The binder covered a patch on an amino-acid N-acetyltransferase from Mucilaginibacter, made up of one face of a helix, the turn that follows it, and the strands and loop alongside. The patch mixes exposed hydrophobic side chains with polar and charged ones.

Target sequence: MKIENAANYRDEVIGLLATENLPVADLPLNLNNFLVALQNNEVIGVAGLEVYGTGALLRSLAVHAAHRGQGIADQLLQNISALGSLKGINELYLLTETAPAYFEKKGFVNITRAEVPAGVQQSSEFSHVCPQSAIVMKKII

The starting design was a helical minibinder of 65 residues: SEEEEEEAFERLADEALELMLRLQESGLSKEEEESLRRMISEMRRQLRRMRRRLQRMRRERRRRQ

Its first helix lay along the target's N79, L83, L86 and K87 and reached across to I3, N5 and L35, while its second helix met the target's L86 and G88. All structures and outcomes here were computed, with each effect judged by comparing predicted interfaces, and none was measured. Every mutant was made from, and compared with, the best design so far, called the reference.

L17Y changed a leucine in the binder's first helix that sat against the target's L35, L83 and L86. The mutant was a far poorer predicted binder. Tyrosine kept those contacts and added a hydrogen bond to the target's N79, but the binder's Q24 lost its own bond to N79 and its L21 left the target's I3. The bulky ring may have crowded the site, and a new salt bridge from the binder's D14 to the target's K87 did not compensate.

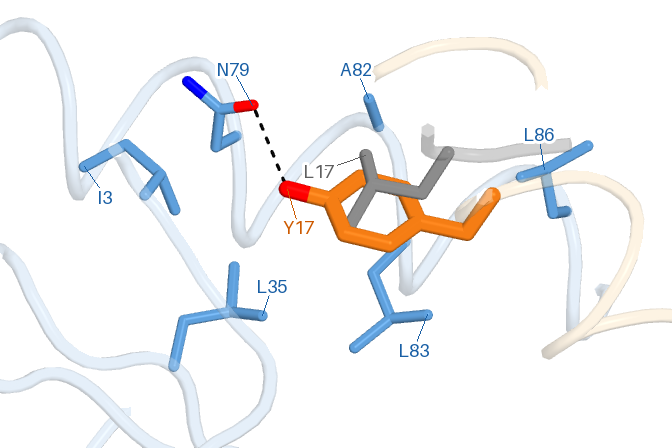
L17Y near the target's L35, N79, L83 and L86, with the old side chain in gray, the new one in orange and target residues in blue. In every panel, a dashed line is a polar contact in that particular model; some don't hold up in repeat predictions, and the text doesn't count them.

E18A replaced the neighboring glutamate, which had no lasting contact with the target. It scored above the reference and was carried forward. Alanine made no steady contact either, so the contacts offer no explanation, though its strong helical preference may have steadied the first helix.

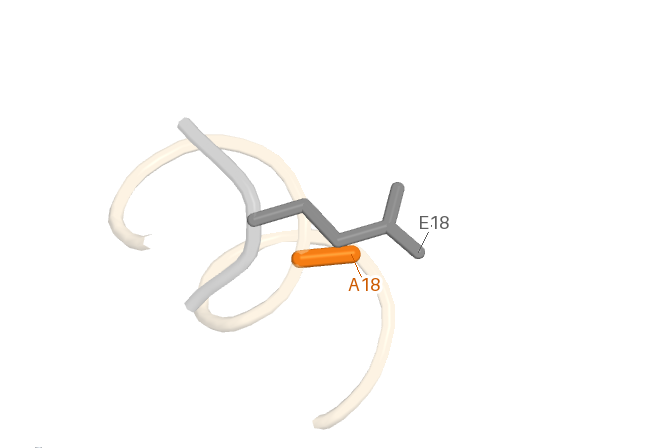
E18A, with no target residue near enough to be drawn.

A13L enlarged a first-helix alanine resting against the target's L86 and K87. The result was a large predicted loss, and the binder could no longer be placed reliably. There was probably room for a methyl group here and little else.

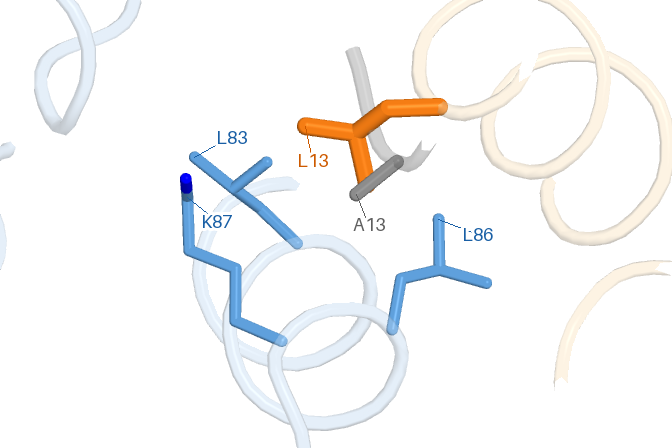
A13L beside the target's L83, L86 and K87.

In the second helix, L47K swapped out a leucine that leaned on the target's L86. This was computed to be strongly unfavorable, leaving the binding geometry uncertain. A charge is likely a poor partner for that leucine, and it may also have disturbed the packing between the binder's helices.

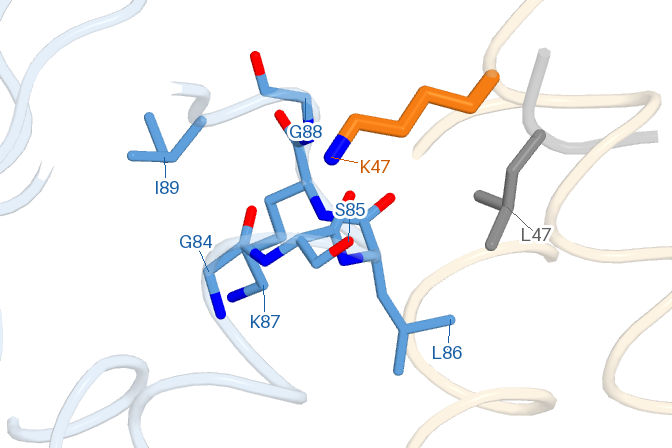
L47K, overlaid on the reference pose, near the target's S85, L86, K87 and G88.

E10S shortened a first-helix glutamate that lay against the target's K87 and formed a salt bridge with it. The mutant scored about level with the reference and was not kept. Serine hydrogen-bonded to the same lysine, which suggests that a neutral polar partner was enough.

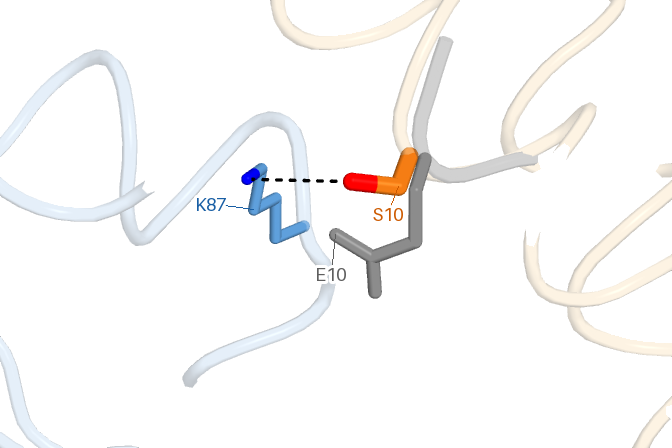
E10S next to the target's K87.

Q24M, toward the end of the first helix, removed a glutamine that hydrogen-bonded to the target's N79. It scored far below the reference. Methionine only grazed the target's Q78, and the binder's L21 and R51 lost the target's I3 and G88, although new contacts formed with the target's N32, A82 and S85. Without the amide, the binder seems to have lost an anchor and shifted.

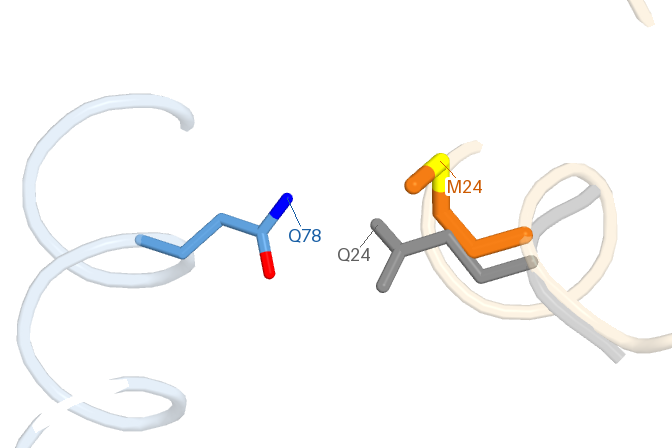
Q24M near the target's Q78, with the old binder overlaid on the new pose.

F9Q put a polar side chain in place of a first-helix phenylalanine lying against the target's K87. The prediction was essentially unchanged, and the reference stayed. Glutamine hardly reached the lysine, so the phenyl contact apparently contributed little.

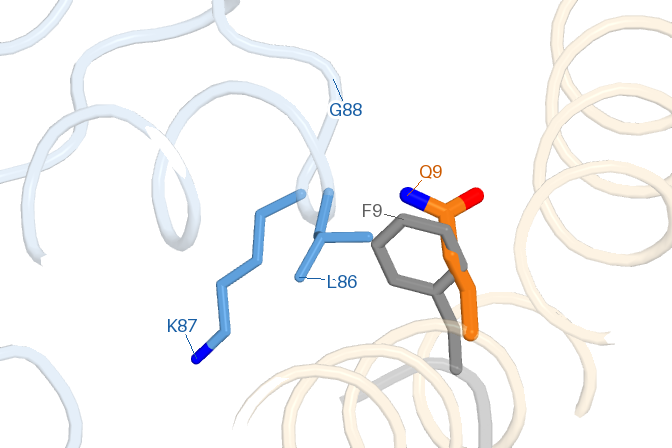
F9Q by the target's L86, K87 and G88.

A16L added bulk to a first-helix alanine in contact with the target's L86. The mutant was a much poorer predicted binder, with no dependable placement on the target. The larger side chain probably took up space that L86 needed.

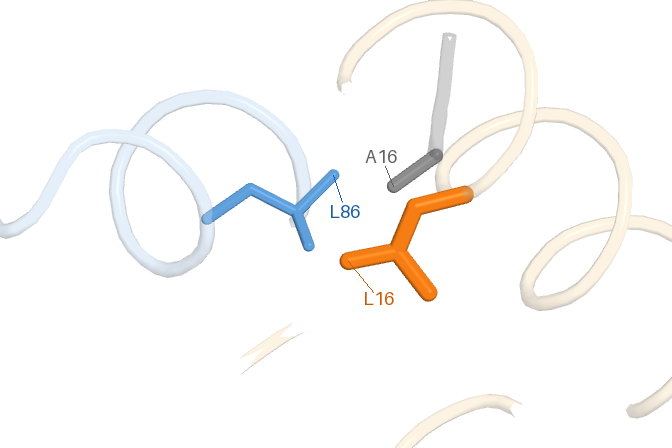
A16L facing the target's L86.

A16G instead stripped away the methyl group touching the target's L86. This was a predicted loss, though a smaller one. Glycine scarcely met L86, and the binder's L17 lost the target's L83 and L86 while its L21 lost I3, despite new contacts with the target's N32, A82 and S85. Glycine likely left a gap and loosened the helix.

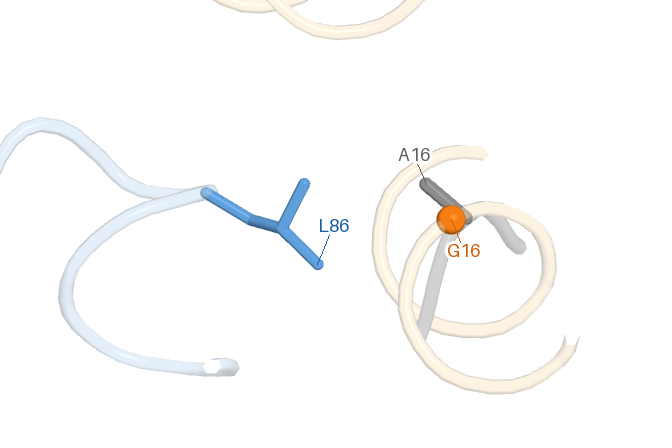
A16G facing the target's L86.

A16E placed a carboxylate at that same contact with the target's L86. It was computed to be highly unfavorable, and no trustworthy complex emerged. Glutamate brought both bulk and charge against a hydrophobic residue, so the substitutions at position 16 together point to a snug, alanine-sized space.

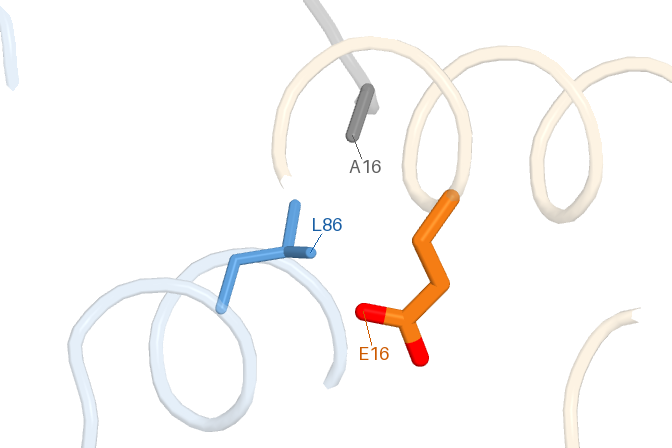
A16E facing the target's L86.

F9I traded the ring that touched the target's K87 for a branched aliphatic side chain. The predicted effect was neutral, and the edit was dropped. Isoleucine held no steady contact, the binder's R51 gained a hydrogen bond to the backbone of the target's L86, and its M20 lost touch with that leucine. Again, the phenyl ring seemed dispensable.

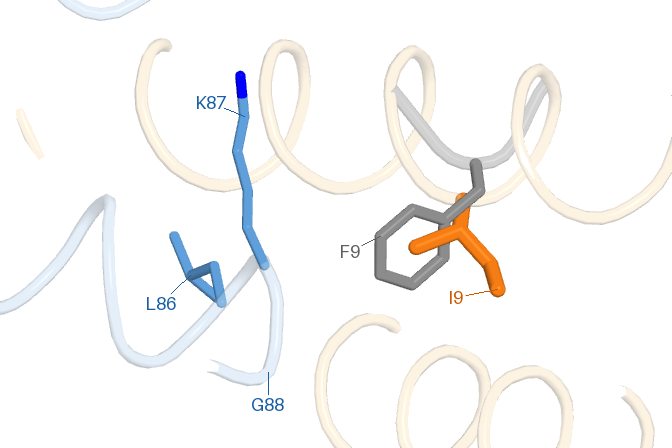
F9I by the target's L86, K87 and G88.

L17N put a short amide where leucine had met the target's L35, L83 and L86. The mutant scored far below the reference and had no well-defined binding mode. Asparagine presumably could neither fill this hydrophobic site nor satisfy its hydrogen-bonding groups there.

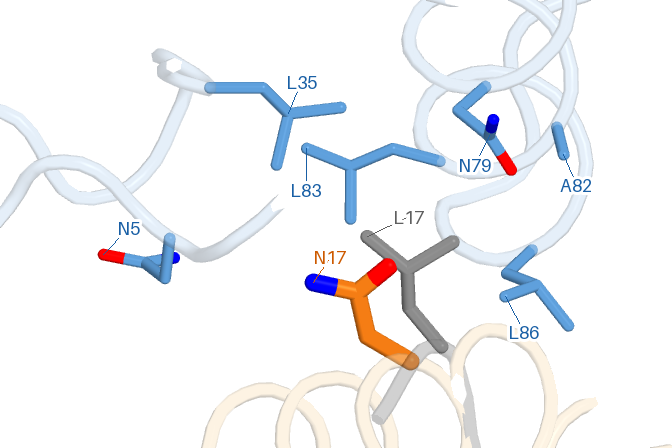
L17N, overlaid on the reference pose, near the target's L35, N79, L83 and L86.

L17Y then came up again, replacing the leucine against the target's L35, L83 and L86 in a binder that now carried E18A. It was once more a large predicted loss. Tyrosine kept those contacts and bonded to the target's N79, but the binder's L21 and L47 came away from the target's N79 and L86, respectively. In both backgrounds, fitting the ring appeared to cost contacts elsewhere.

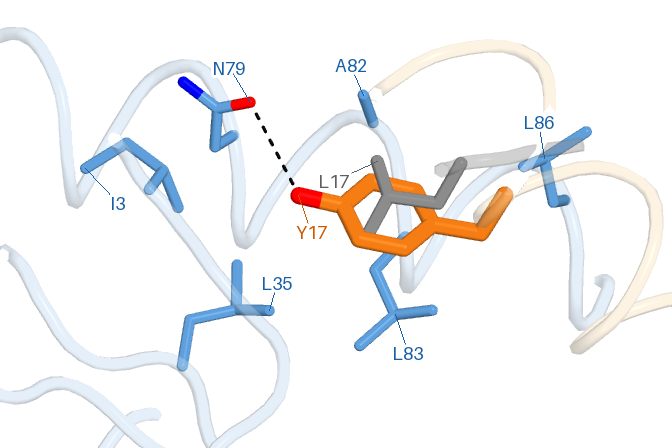
L17Y among the target's I3, L35, N79, L83 and L86.

E25L altered a glutamate in the binder's loop that only brushed the target's K2. The mutant was a far poorer predicted binder. Leucine found no steady partner, and the binder's L21 and Q24 lost the target's I3 and N79, while its E10 and D14 gained packing against the target's N32 and N5. The glutamate may have helped position this end of the binder, perhaps through attraction to K2.

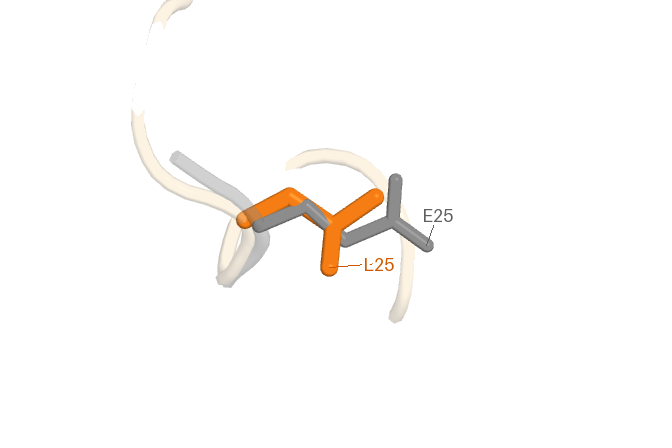
E25L, with the old binder overlaid on the new pose and no target residue near enough to be drawn.

E25Y put an aromatic ring in place of the same glutamate near the target's K2. It scored well below the reference, another large drop. Tyrosine made a hydrogen bond to the target's Q75, so the contacts do not account for the result. Both replacements removed a negative charge, which may have mattered more than its faint contact implied.

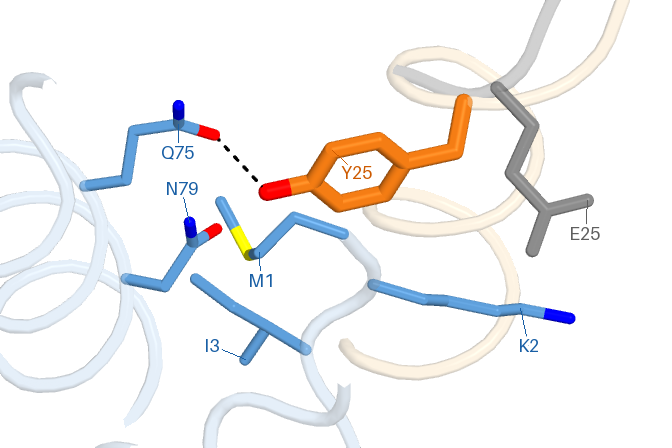
E25Y near the target's K2, I3, Q75 and N79.

Q24L substituted leucine for the glutamine that bonded to the target's N79. It was computed to be very unfavorable, and the binder's position became uncertain. Like methionine, leucine cannot replace the amide's hydrogen bond, which supports the idea of a polar anchor here.

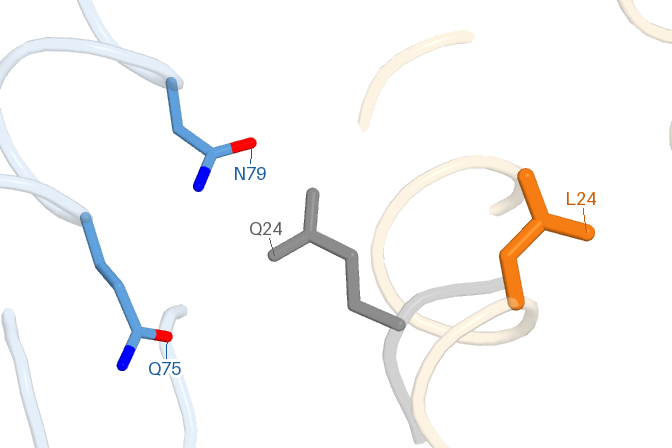
Q24L, overlaid on the reference pose, near the target's Q75 and N79.

L17M exchanged the leucine against the target's L35, L83 and L86 for an unbranched side chain. The mutant was a better predicted binder and became the reference. Methionine kept L83 and L86 and touched N79 in place of L35, and the binder's L21 gained contact with the target's E4. Being hydrophobic, slim and flexible, it could plausibly fit a site that suited neither tyrosine nor asparagine.

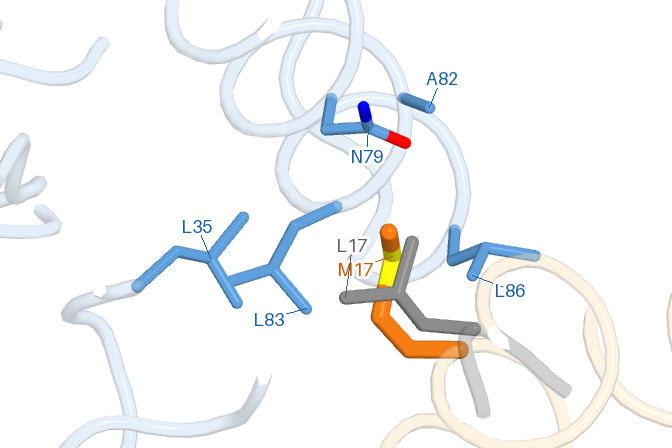
L17M among the target's L35, N79, L83 and L86.

F9Y added a hydroxyl to the ring resting on the target's K87. The outcome was a large predicted loss. Tyrosine stayed against K87 and hydrogen-bonded to its backbone, and the binder's R51 bonded to the backbone of the target's L86, but the binder's L47 lost that leucine. Accommodating the hydroxyl may have pulled the hydrophobic packing out of place.

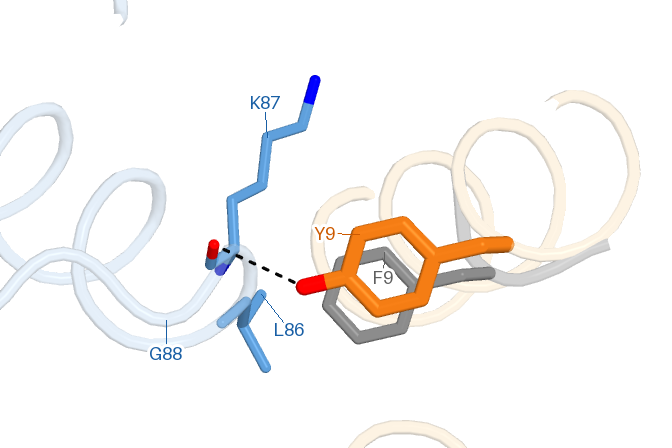
F9Y by the target's L86, K87 and G88.

F9H put a smaller, polar ring in place of the phenylalanine against the target's K87. This was computed to be favorable, and the edit was kept. Histidine held the K87 contact, the binder's A13 gained contact with the target's L86, and its R51 bonded to the L86 backbone. That bond also appeared with isoleucine and tyrosine, so it cannot explain the gain alone. A compact ring may have preserved the contact that glutamine and isoleucine largely lost while letting the helix settle closer.

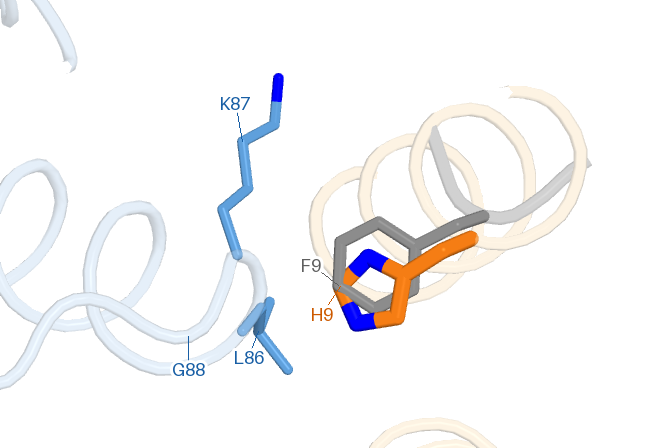
F9H by the target's L86, K87 and G88.

The best design overall carried F9H+L17M+E18A. It was a far better predicted binder than the start, and its interface was modelled with confidence.

Final sequence: SEEEEEEAHERLADEAMALMLRLQESGLSKEEEESLRRMISEMRRQLRRMRRRLQRMRRERRRRQ

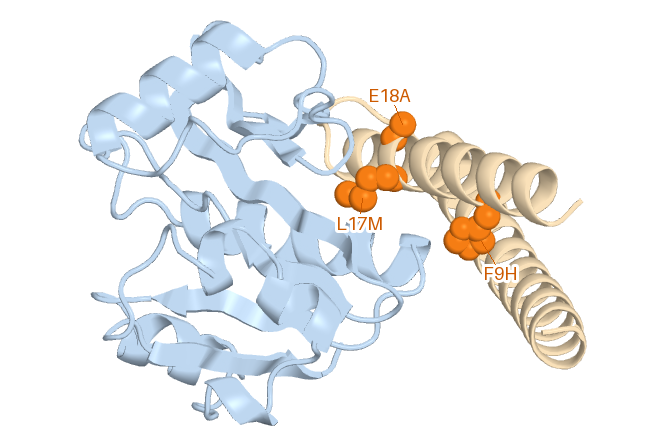
The final complex, with the target in pale blue, the binder in pale orange and side chains that differ from the start as orange spheres.

The predictions favor a binder that closes around the target's L86, here with A13, A16, M17, M20, R44 and L47. They favor alanine at binder positions 13 and 16, a flexible hydrophobic side chain at 17 that also reaches the target's L83, and leucine over lysine at 47. Around that center, they favor glutamine at binder position 24 for the target's N79, glutamate at 25 and alanine at 18. Beside the target's K87, histidine did best at binder position 9, and either glutamate or serine served at 10.

The changes to avoid, by these predictions, are extra bulk at 13 or 16, glycine at 16, charge at 16 or 47, asparagine at 17, tyrosine at 9 or 17, and hydrophobic replacements at 24 or 25. Tyrosine made a new hydrogen bond wherever it was tried and was a large predicted loss every time, so an added bond is best judged by how the whole interface fares.